User: The target is a DUF4296 domain-containing protein from Capnocytophaga.

Target sequence: MKKIIYIFALLLTVTACKKNIVPKPDKFLDEKQMENLLYDLAVLESMKVSQAQKLDSLQFNPQQFIYKKYAIDSLSLAQNMVYYASFPKEYDTIVKKVEKRIQLQRDSLIKAMNPSNNELKTETQPKEELKEELIK

Starting nanobody, numbered sequentially along the chain: QVKLEESGGGLVQAGGSLRLSCAASGRTSSIKNTGWFRQTPGKERELVAAIILATGITHYADSVKGRFTISRDNAKSTVYLQMNSLKPEDTAVYYCAAKLYTAPRLYWGPGTQVTVSS

In silico complex, binder last:
């Protein structure tokens, strides 16, 4: 009875080392590199939706582009994805950074394209003749 | 000194498709963002879609999400608006606009008419 309890306790301590169950890949991507990779994939997926025929005619492969940029292959990418999936809080943080980065760029785009943010002082209409001045 | 010229407007039946093009000339490498606006008589221009040329990140008005797609071909200095599932309320003059990295203004094209018949 006591030896069985010790065996269970030992097994629990071995299984409690689950941070070592998914080893770091040989071609490890740190959190910043993973953020940048996921950002690039999100941007390239948008291009795939909007420009698929153009990309096909150029024989452009978004995943091959990523492999070259990050000096990894499909196996190394998959190993990094599995590694980070075993740390769901850290992975969620990275995904949220990617989402925020894209949203900030989208918000900046909306602001930049608002005609009221682009008019010279005193005027409200984009067709009005503009004077050439340095205006913030 | 950027010049924009829209093309591809016309008359189409409801449910149909049109593709607008915005060709840029001049200092086109200075363009950061391009967008499509539309205007009906008696109303202000509204932003329909916009794109960051360097990244391809886009924004759409809620009224056109899922139906319109903005895209770019940086080699041709051209931005497109693919308009699918067109509705009579999409009838407007469509304007291309460009925002440069340094200029405090938008550069506008002359506009192209889109008319969607019921």
């Amino acid at each position: 009875m006591k030896k069985i309890i010790y065996i269970f306790a030992l097994l629990l301590t071995v299984t409690a080392c689950k941070k070592n169950i998914v080893p770091k890949p040989d071609k490890f991507l740190d959190e910043k590199q993973m953020e940048n990779l996921l950002y690039d994939l999100a941007v390239l997926e948008s291009m795939k939706v909007s420009q698929a025929q153009k990309l096909d005619s150029l024989q452009f492969n978004p995943q091959q582009f990523i492999y070259k940029k990050y000096a990894i292959d499909s196996l190394s990418l998959a190993q990094n994805m599995v590694y980070y999936a075993s740390f769901p809080k850290e992975y969620d943080t990275i995904v949220k950074k990617v989402e925020k980065r894209i949203q900030l760029q989208r918000d900046s785009l909306i602001k930049a394209m608002n005609p009221s943010n682009n008019e010279l002082k005193t005027e409200t209409q984009p067709k009005e003749e503009l004077k050439e001045e340095l205006i913030k | 000194q950027v010049k924009l010229e829209e093309s591809g407007g016309g008359l189409v039946q409801a449910g149909g498709s049109l593709r607008l093009s915005c060709a840029a000339s001049g200092r086109t490498s200075s363009i950061k963002n391009t967008g499509w606006f539309r205007q009906t008589p008696g109303k202000e221009r509204e932003l329909v879609a916009a794109i960051i040329l360097a990244t391809g990140i886009t924004h759409y008005a809620d009224s056109v999400k899922g139906r319109f797609t903005i895209s770019r071909d940086n080699a041709k200095s051209t931005v497109y608006l693919q308009m699918n599932s067109l509705k009579p309320e999409d009838t407007a003059v469509y304007y291309c606009a460009a925002k440069l990295y340094t200029a405090p203004r938008l550069y506008w094209g002359p506009g192209t008419q889109v008319t969607v018949s019921s």

Model: All structures and outcomes here are computed by a structural model, so they are plausible but untested.

User: What happens with Gly35 to Arg and Ile52 to Asn in the nanobody?

Model: Predicted binding is sharply reduced, and no reliable pose emerges. In the parent, Gly35 in CDR1 grazes target Met113, while Ile52 in CDR2 rests against target Gln105 and Leu109. A charge and a polar amide may both suit this largely hydrophobic patch poorly.

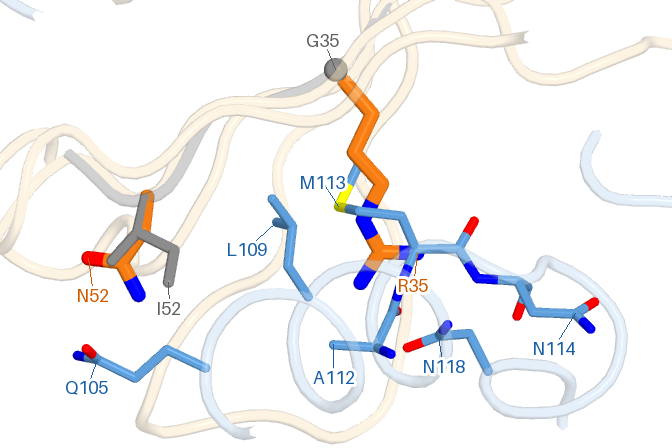
Ile52 to Asn and Gly35 to Arg, overlaid on the parent's pose near target Gln105, Leu109 and Met113, with old side chains gray, new ones orange and target residues blue. In every panel, a dashed line is a polar contact in that particular model; only those that persist from model to model count as bonds in the text.

User: And Gly35 to Tyr with Arg105 to Asn?

Model: The calculation disfavors this variant. Tyr35 packs against target Leu109 and Met113 and hydrogen-bonds to their backbone, while binder position 105, in CDR3, trades a glancing touch on target Asn118 for one on Pro115. The pose shifts, however, and binder Asn33, Phe37 and His59 lose their packing against target Met113, Pro115 and Arg106, respectively. Those losses may outweigh the gains.

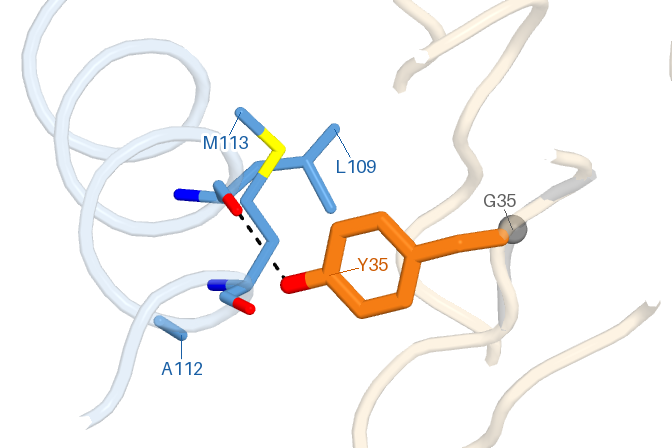
Gly35 to Tyr beside target Leu109 and Met113, with the parent overlaid on the new pose.

User: What about Gly35 to Glu with Leu106 to Phe?

Model: This is strongly disfavored, with no dependable pose. Binder Leu106 in CDR3 normally lies against target Met113, Pro115 and Asn118. A rigid ring might crowd that spot, or Glu35 might bury a charge beside the methionine.

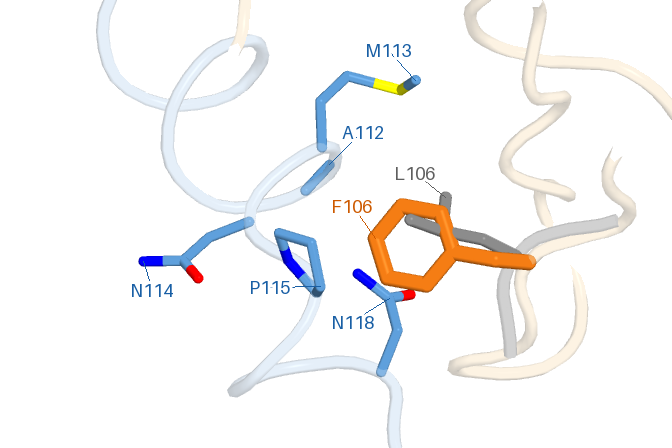
Leu106 to Phe, overlaid on the parent's pose near target Met113, Pro115 and Asn118.

User: Ala50 to Ile with Arg105 to His?

Model: Predicted binding falls steeply, and the model cannot place the nanobody with confidence. Binder Ala50 in CDR2 already touches target Leu109, so a branched side chain may lack room. Binder Arg105 only skims target Asn118, though its mutation could also contribute.

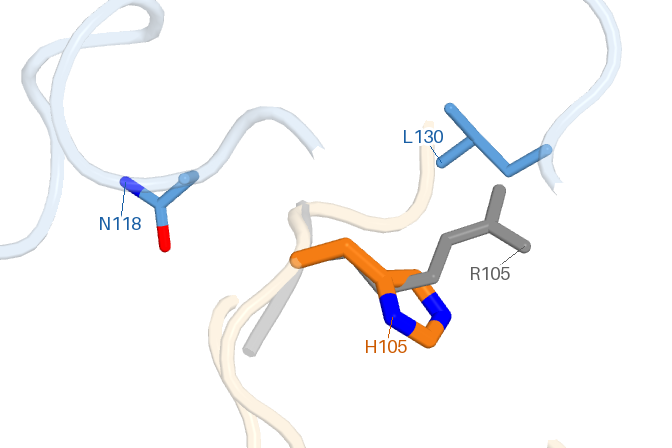
Arg105 to His, overlaid on the parent's pose near target Asn118.

User: How does Gly35 to Arg fare with Ala97 to Lys?

Model: The calculation strongly disfavors it and finds no convincing pose. Gly35 and Ala97, which is in CDR3, both sit at the edge of target Met113. Two long, positive side chains probably make poor neighbors for that nonpolar residue.

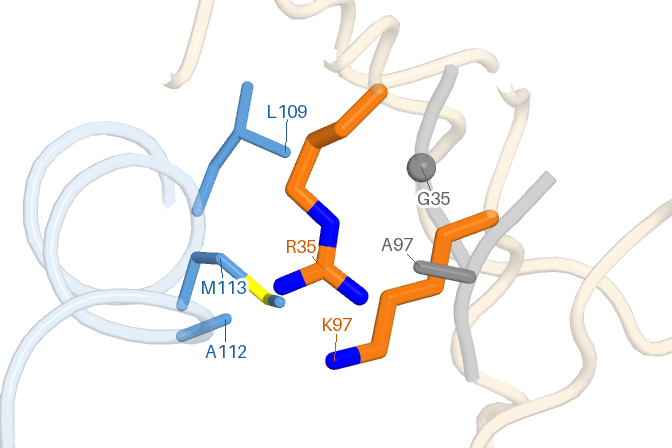
Gly35 to Arg and Ala97 to Lys near target Leu109, Ala112 and Met113.

User: What do Ile51 to Asp and Ile57 to Trp do?

Model: They greatly reduce predicted binding and leave the pose uncertain. In the parent's CDR2, Ile51 brushes target Leu109, and Ile57 fits against target Val43, Gln105 and Arg106. Tryptophan may be too broad there, while aspartate could unsettle the loop.

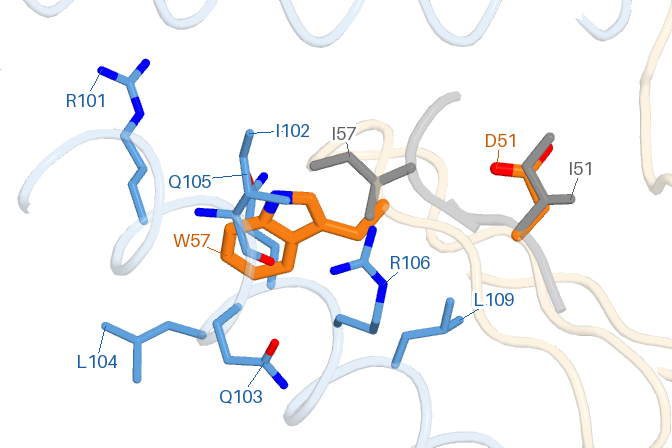
Ile57 to Trp and Ile51 to Asp, overlaid on the parent's pose near target Gln105, Arg106 and Leu109.

User: And Ile52 to Tyr with Lys99 to His?

Model: Predicted binding is much reduced, with no trustworthy pose. Tyrosine adds bulk where Ile52 meets target Gln105 and Leu109. Histidine may be too short to keep the hydrogen bond from Lys99 in CDR3 to target Asn118. Either could be responsible.

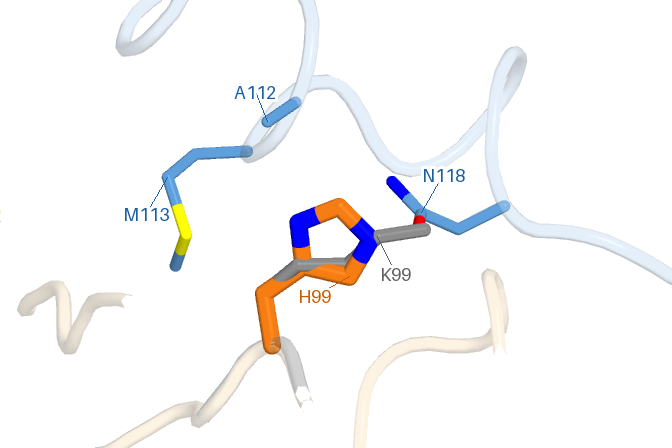
Lys99 to His, overlaid on the parent's pose near target Met113 and Asn118.

User: Ile57 to Trp with Leu106 to Ser?

Model: The pair is heavily disfavored and yields no settled pose. Serine offers less surface than leucine to target Met113 and Pro115. Both variants with Trp57 lose their pose, which suggests crowding near target Gln105 without isolating it.

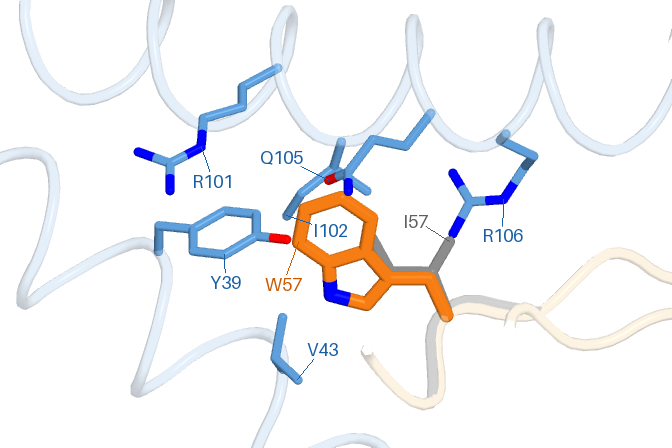
Ile57 to Trp, overlaid on the parent's pose near target Val43, Gln105 and Arg106.

User: What about Leu53 to Phe with Leu106 to Ile?

Model: Predicted binding is improved, and this variant becomes the parent. Neither side chain at position 53 in CDR2 makes steady target contact, and Ile106 keeps target Met113 and Asn118 but not Pro115. Elsewhere, binder Thr55 gains packing against target Val43, and framework Arg72 forms backbone-to-backbone hydrogen bonds with target Ser50 and Ala52. Binder Ile57 loses target Arg106, and binder Asp73 loses its salt bridge to target Lys54. A better backbone fit may explain the gain, but neither mutation can be credited alone.

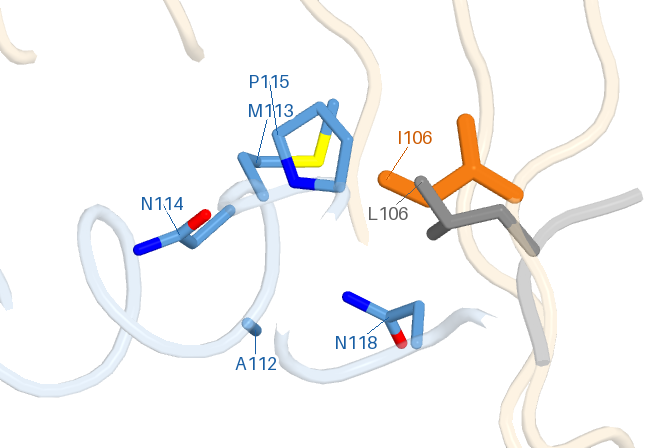
Leu106 to Ile beside target Met113, Pro115 and Asn118.

User: Gly35 to Pro with Ile57 to Leu?

Model: Predicted binding drops a long way, and no reliable pose remains. Ile57 in this parent lies against target Ile102 and Gln105, and leucine changes its branching. Proline near target Met113 is the harsher change, since it removes a backbone hydrogen-bond donor and may distort the nanobody's strand.

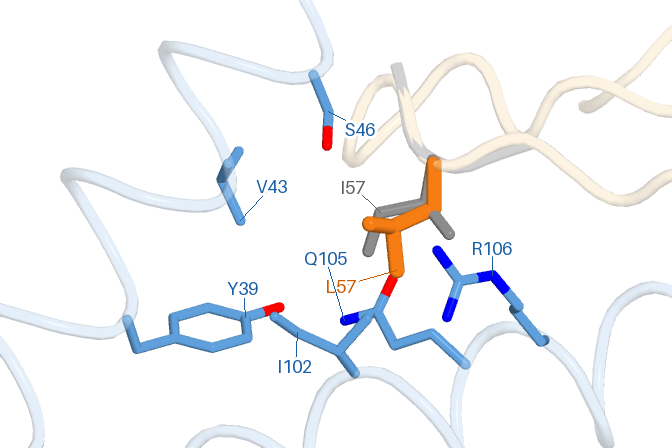
Ile57 to Leu, overlaid on the parent's pose near target Ile102 and Gln105.

User: How about Ile52 to Ala with Thr58 to Ser?

Model: The calculation favors this pair, and both mutations carry forward. Binder Ala52 keeps target Leu109 and gives up Gln105, while Ser58 in CDR2 preserves the backbone hydrogen bond to target Arg106. Binder Ile51 and Asp73 gain packing against target Gln51 and Gln53, respectively. Binder Arg72 loses its bond to target Ala52 and nears the like charge of target Lys54. Smaller side chains may let CDR2 settle more comfortably.

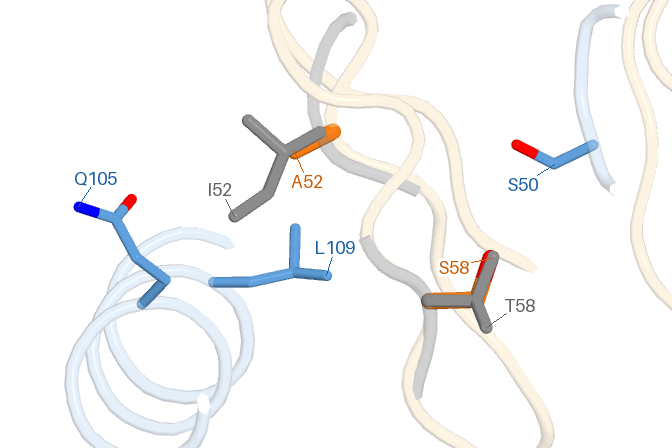
Ile52 to Ala and Thr58 to Ser near target Ser50, Gln105 and Leu109.

User: His59 to Ile with Ile106 to Ser?

Model: Predicted binding is essentially unchanged, so the parent stays. Ile59 in CDR2 adds target Leu109 to the Arg106 and Ile110 that histidine touches. Binder Ser106 swaps packing against target Met113, Pro115 and Asn118 for a hydrogen bond to Asn118. The pose shifts, bringing the framework onto target Ala52 and taking binder Asn33 off target Met113. Gains and losses appear to cancel.

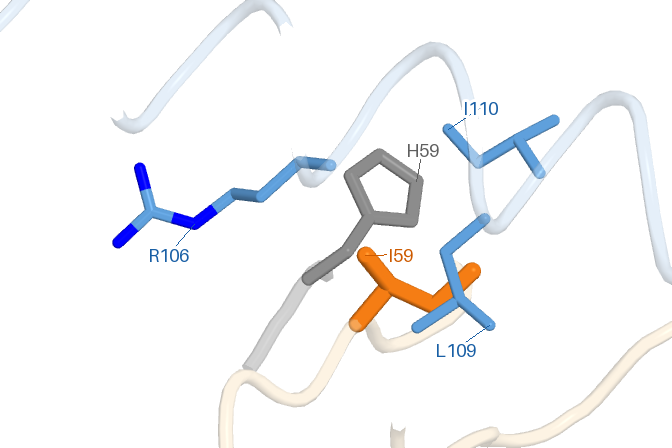
His59 to Ile beside target Arg106, Leu109 and Ile110.

User: And Ser58 to Gly with Ala97 to Ser?

Model: The calculation has no real preference, and neither mutation is kept. Gly58 still hydrogen-bonds to target Arg106, as that bond uses the binder's backbone. Ser97, like alanine, is small and only grazes target Met113.

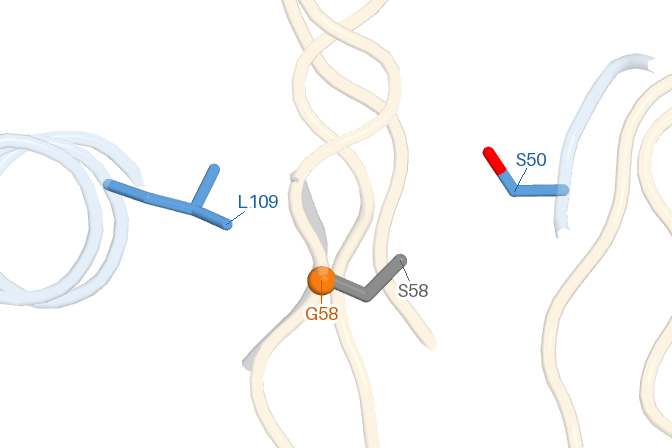
Ser58 to Gly near target Ser50 and Leu109.

User: Phe53 to Ile with Arg105 to Lys?

Model: Predicted binding stays about level, and the parent is retained. Binder position 53 loses the backbone hydrogen bond it makes to target Gln51 in this parent, and Lys105 loses arginine's faint touch on target Asn118. New backbone bonds, from binder Thr55 to target Met47 and binder Arg72 to target Ala52, may compensate.

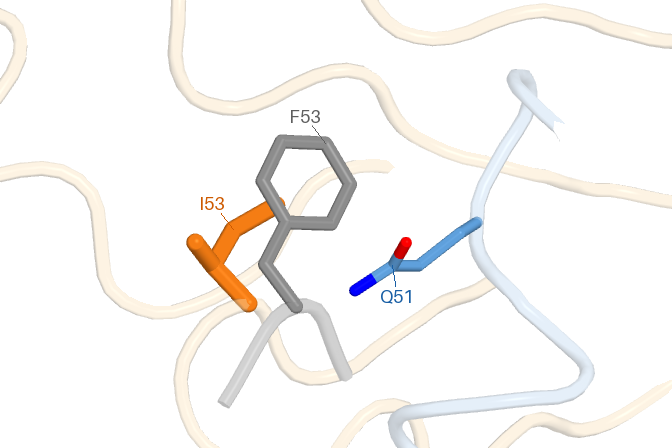
Phe53 to Ile near target Gln51.

User: What about Gly35 to Asn with Arg105 to Phe?

Model: This variant is strongly disfavored and lacks a credible pose. The parent's residues only skim target Met113 and Asn118, so lost contacts explain little. Every replacement of Gly35 accompanies reduced predicted binding, hinting that glycine matters, although each comes with another mutation.

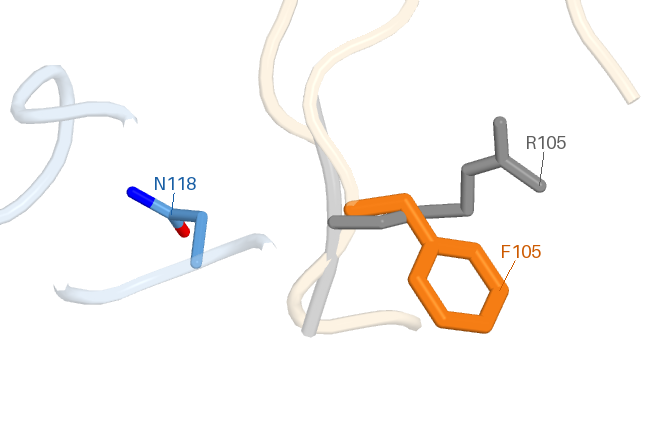
Arg105 to Phe, overlaid on the parent's pose near target Asn118.

User: Thr34 to Ser with Ser58 to Thr?

Model: Predicted binding is improved, making this the new parent. Ser34 in CDR1 brushes target Met113 just as threonine does, and the restored Thr58 keeps the backbone bond to target Arg106. The contacts do not explain the gain.

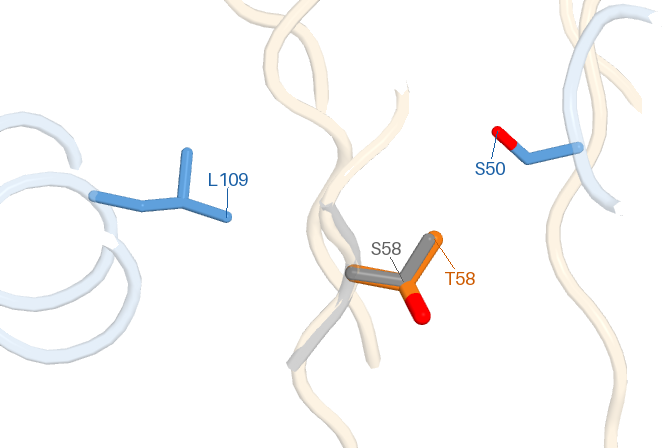
Ser58 to Thr near target Ser50 and Leu109.

User: Ser34 to Thr with Gly56 to Leu?

Model: Predicted binding is greatly reduced. Thr34 still grazes target Met113. Leu56 in CDR2 packs against target Met47 but forfeits glycine's backbone hydrogen bond to target Ser50. Binder Ile51 also loses target Ser50 and Gln51, and binder Phe53 loses its bond to target Gln51. Since earlier parents tolerate Thr34, the likelier cause is leucine disturbing a close-fitting turn.

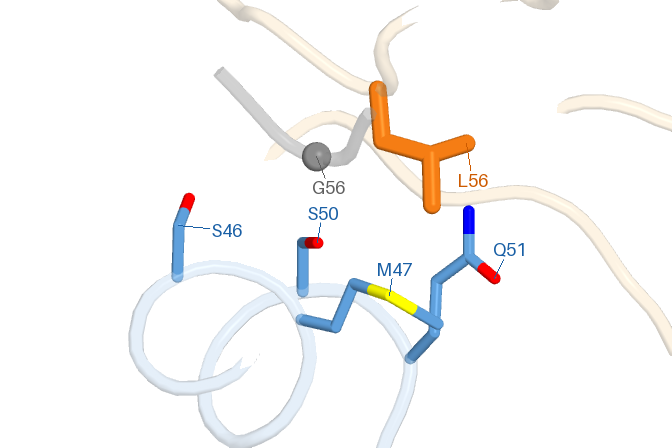
Gly56 to Leu beside target Met47, Ser50 and Gln51.

User: Ala52 to Ile with Ala97 to Tyr?

Model: The calculation strongly disfavors the pair and gives no secure pose. Binder Ala52 touches target Leu109, and Ala97 borders target Met113. Isoleucine at 52 is compatible with earlier poses, so the large ring at 97 is the stronger suspect.

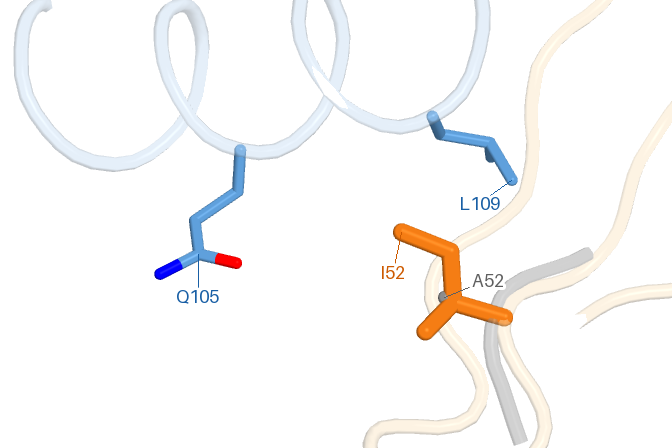
Ala52 to Ile, overlaid on the parent's pose near target Gln105 and Leu109.

User: Which design is best overall, and what does this target want?

Model: The best carries Thr34 to Ser, Ile52 to Ala, Leu53 to Phe and Leu106 to Ile. Its predicted binding is far better than the starting nanobody's, and its interface is modelled with confidence.

Final sequence: QVKLEESGGGLVQAGGSLRLSCAASGRTSSIKNSGWFRQTPGKERELVAAIAFATGITHYADSVKGRFTISRDNAKSTVYLQMNSLKPEDTAVYYCAAKLYTAPRIYWGPGTQVTVSS

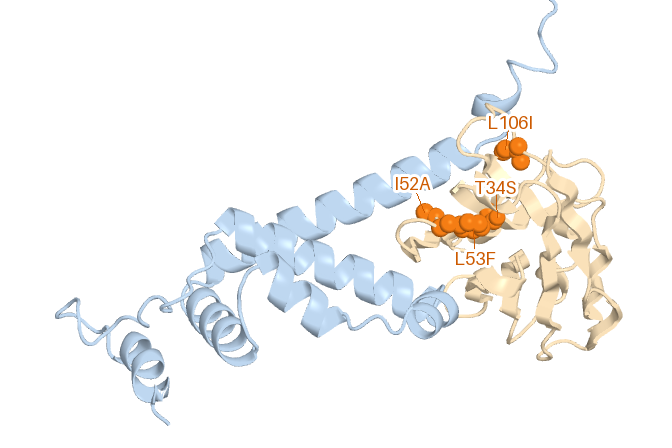
The whole final complex, with the target pale blue, the binder pale orange and side chains that differ from the start as orange spheres.

The predictions favor a close, mostly nonpolar fit along the target helix bearing Leu109, Met113 and Pro115. Small binder residues, Ala50 and Ala52, meet target Leu109, with binder Asn33 spanning Leu109 and Met113. Binder Phe37, Leu47, Ile106 and Trp108 cover target Met113 and Pro115, though serine at 106 is tolerated alongside Ile59. Binder Ile57 and His59 lie against target Gln105, Arg106 and Ile110, and binder Lys99 supplies a hydrogen bond to target Asn118.

The calculation also favors preserving backbone hydrogen bonds: binder Gly56 and Arg72 to target Ser50, binder Phe53 to target Gln51, and binder Thr58 to target Arg106. That suggests keeping glycine at 56, while 58 accepts threonine, serine or glycine.

Because the mutations come in pairs, the cautions are inferences. The predictions favor keeping Gly35 and a small residue at 97, and avoiding added bulk at binder positions 50, 52, 56 and 57 or new charges beside target Met113.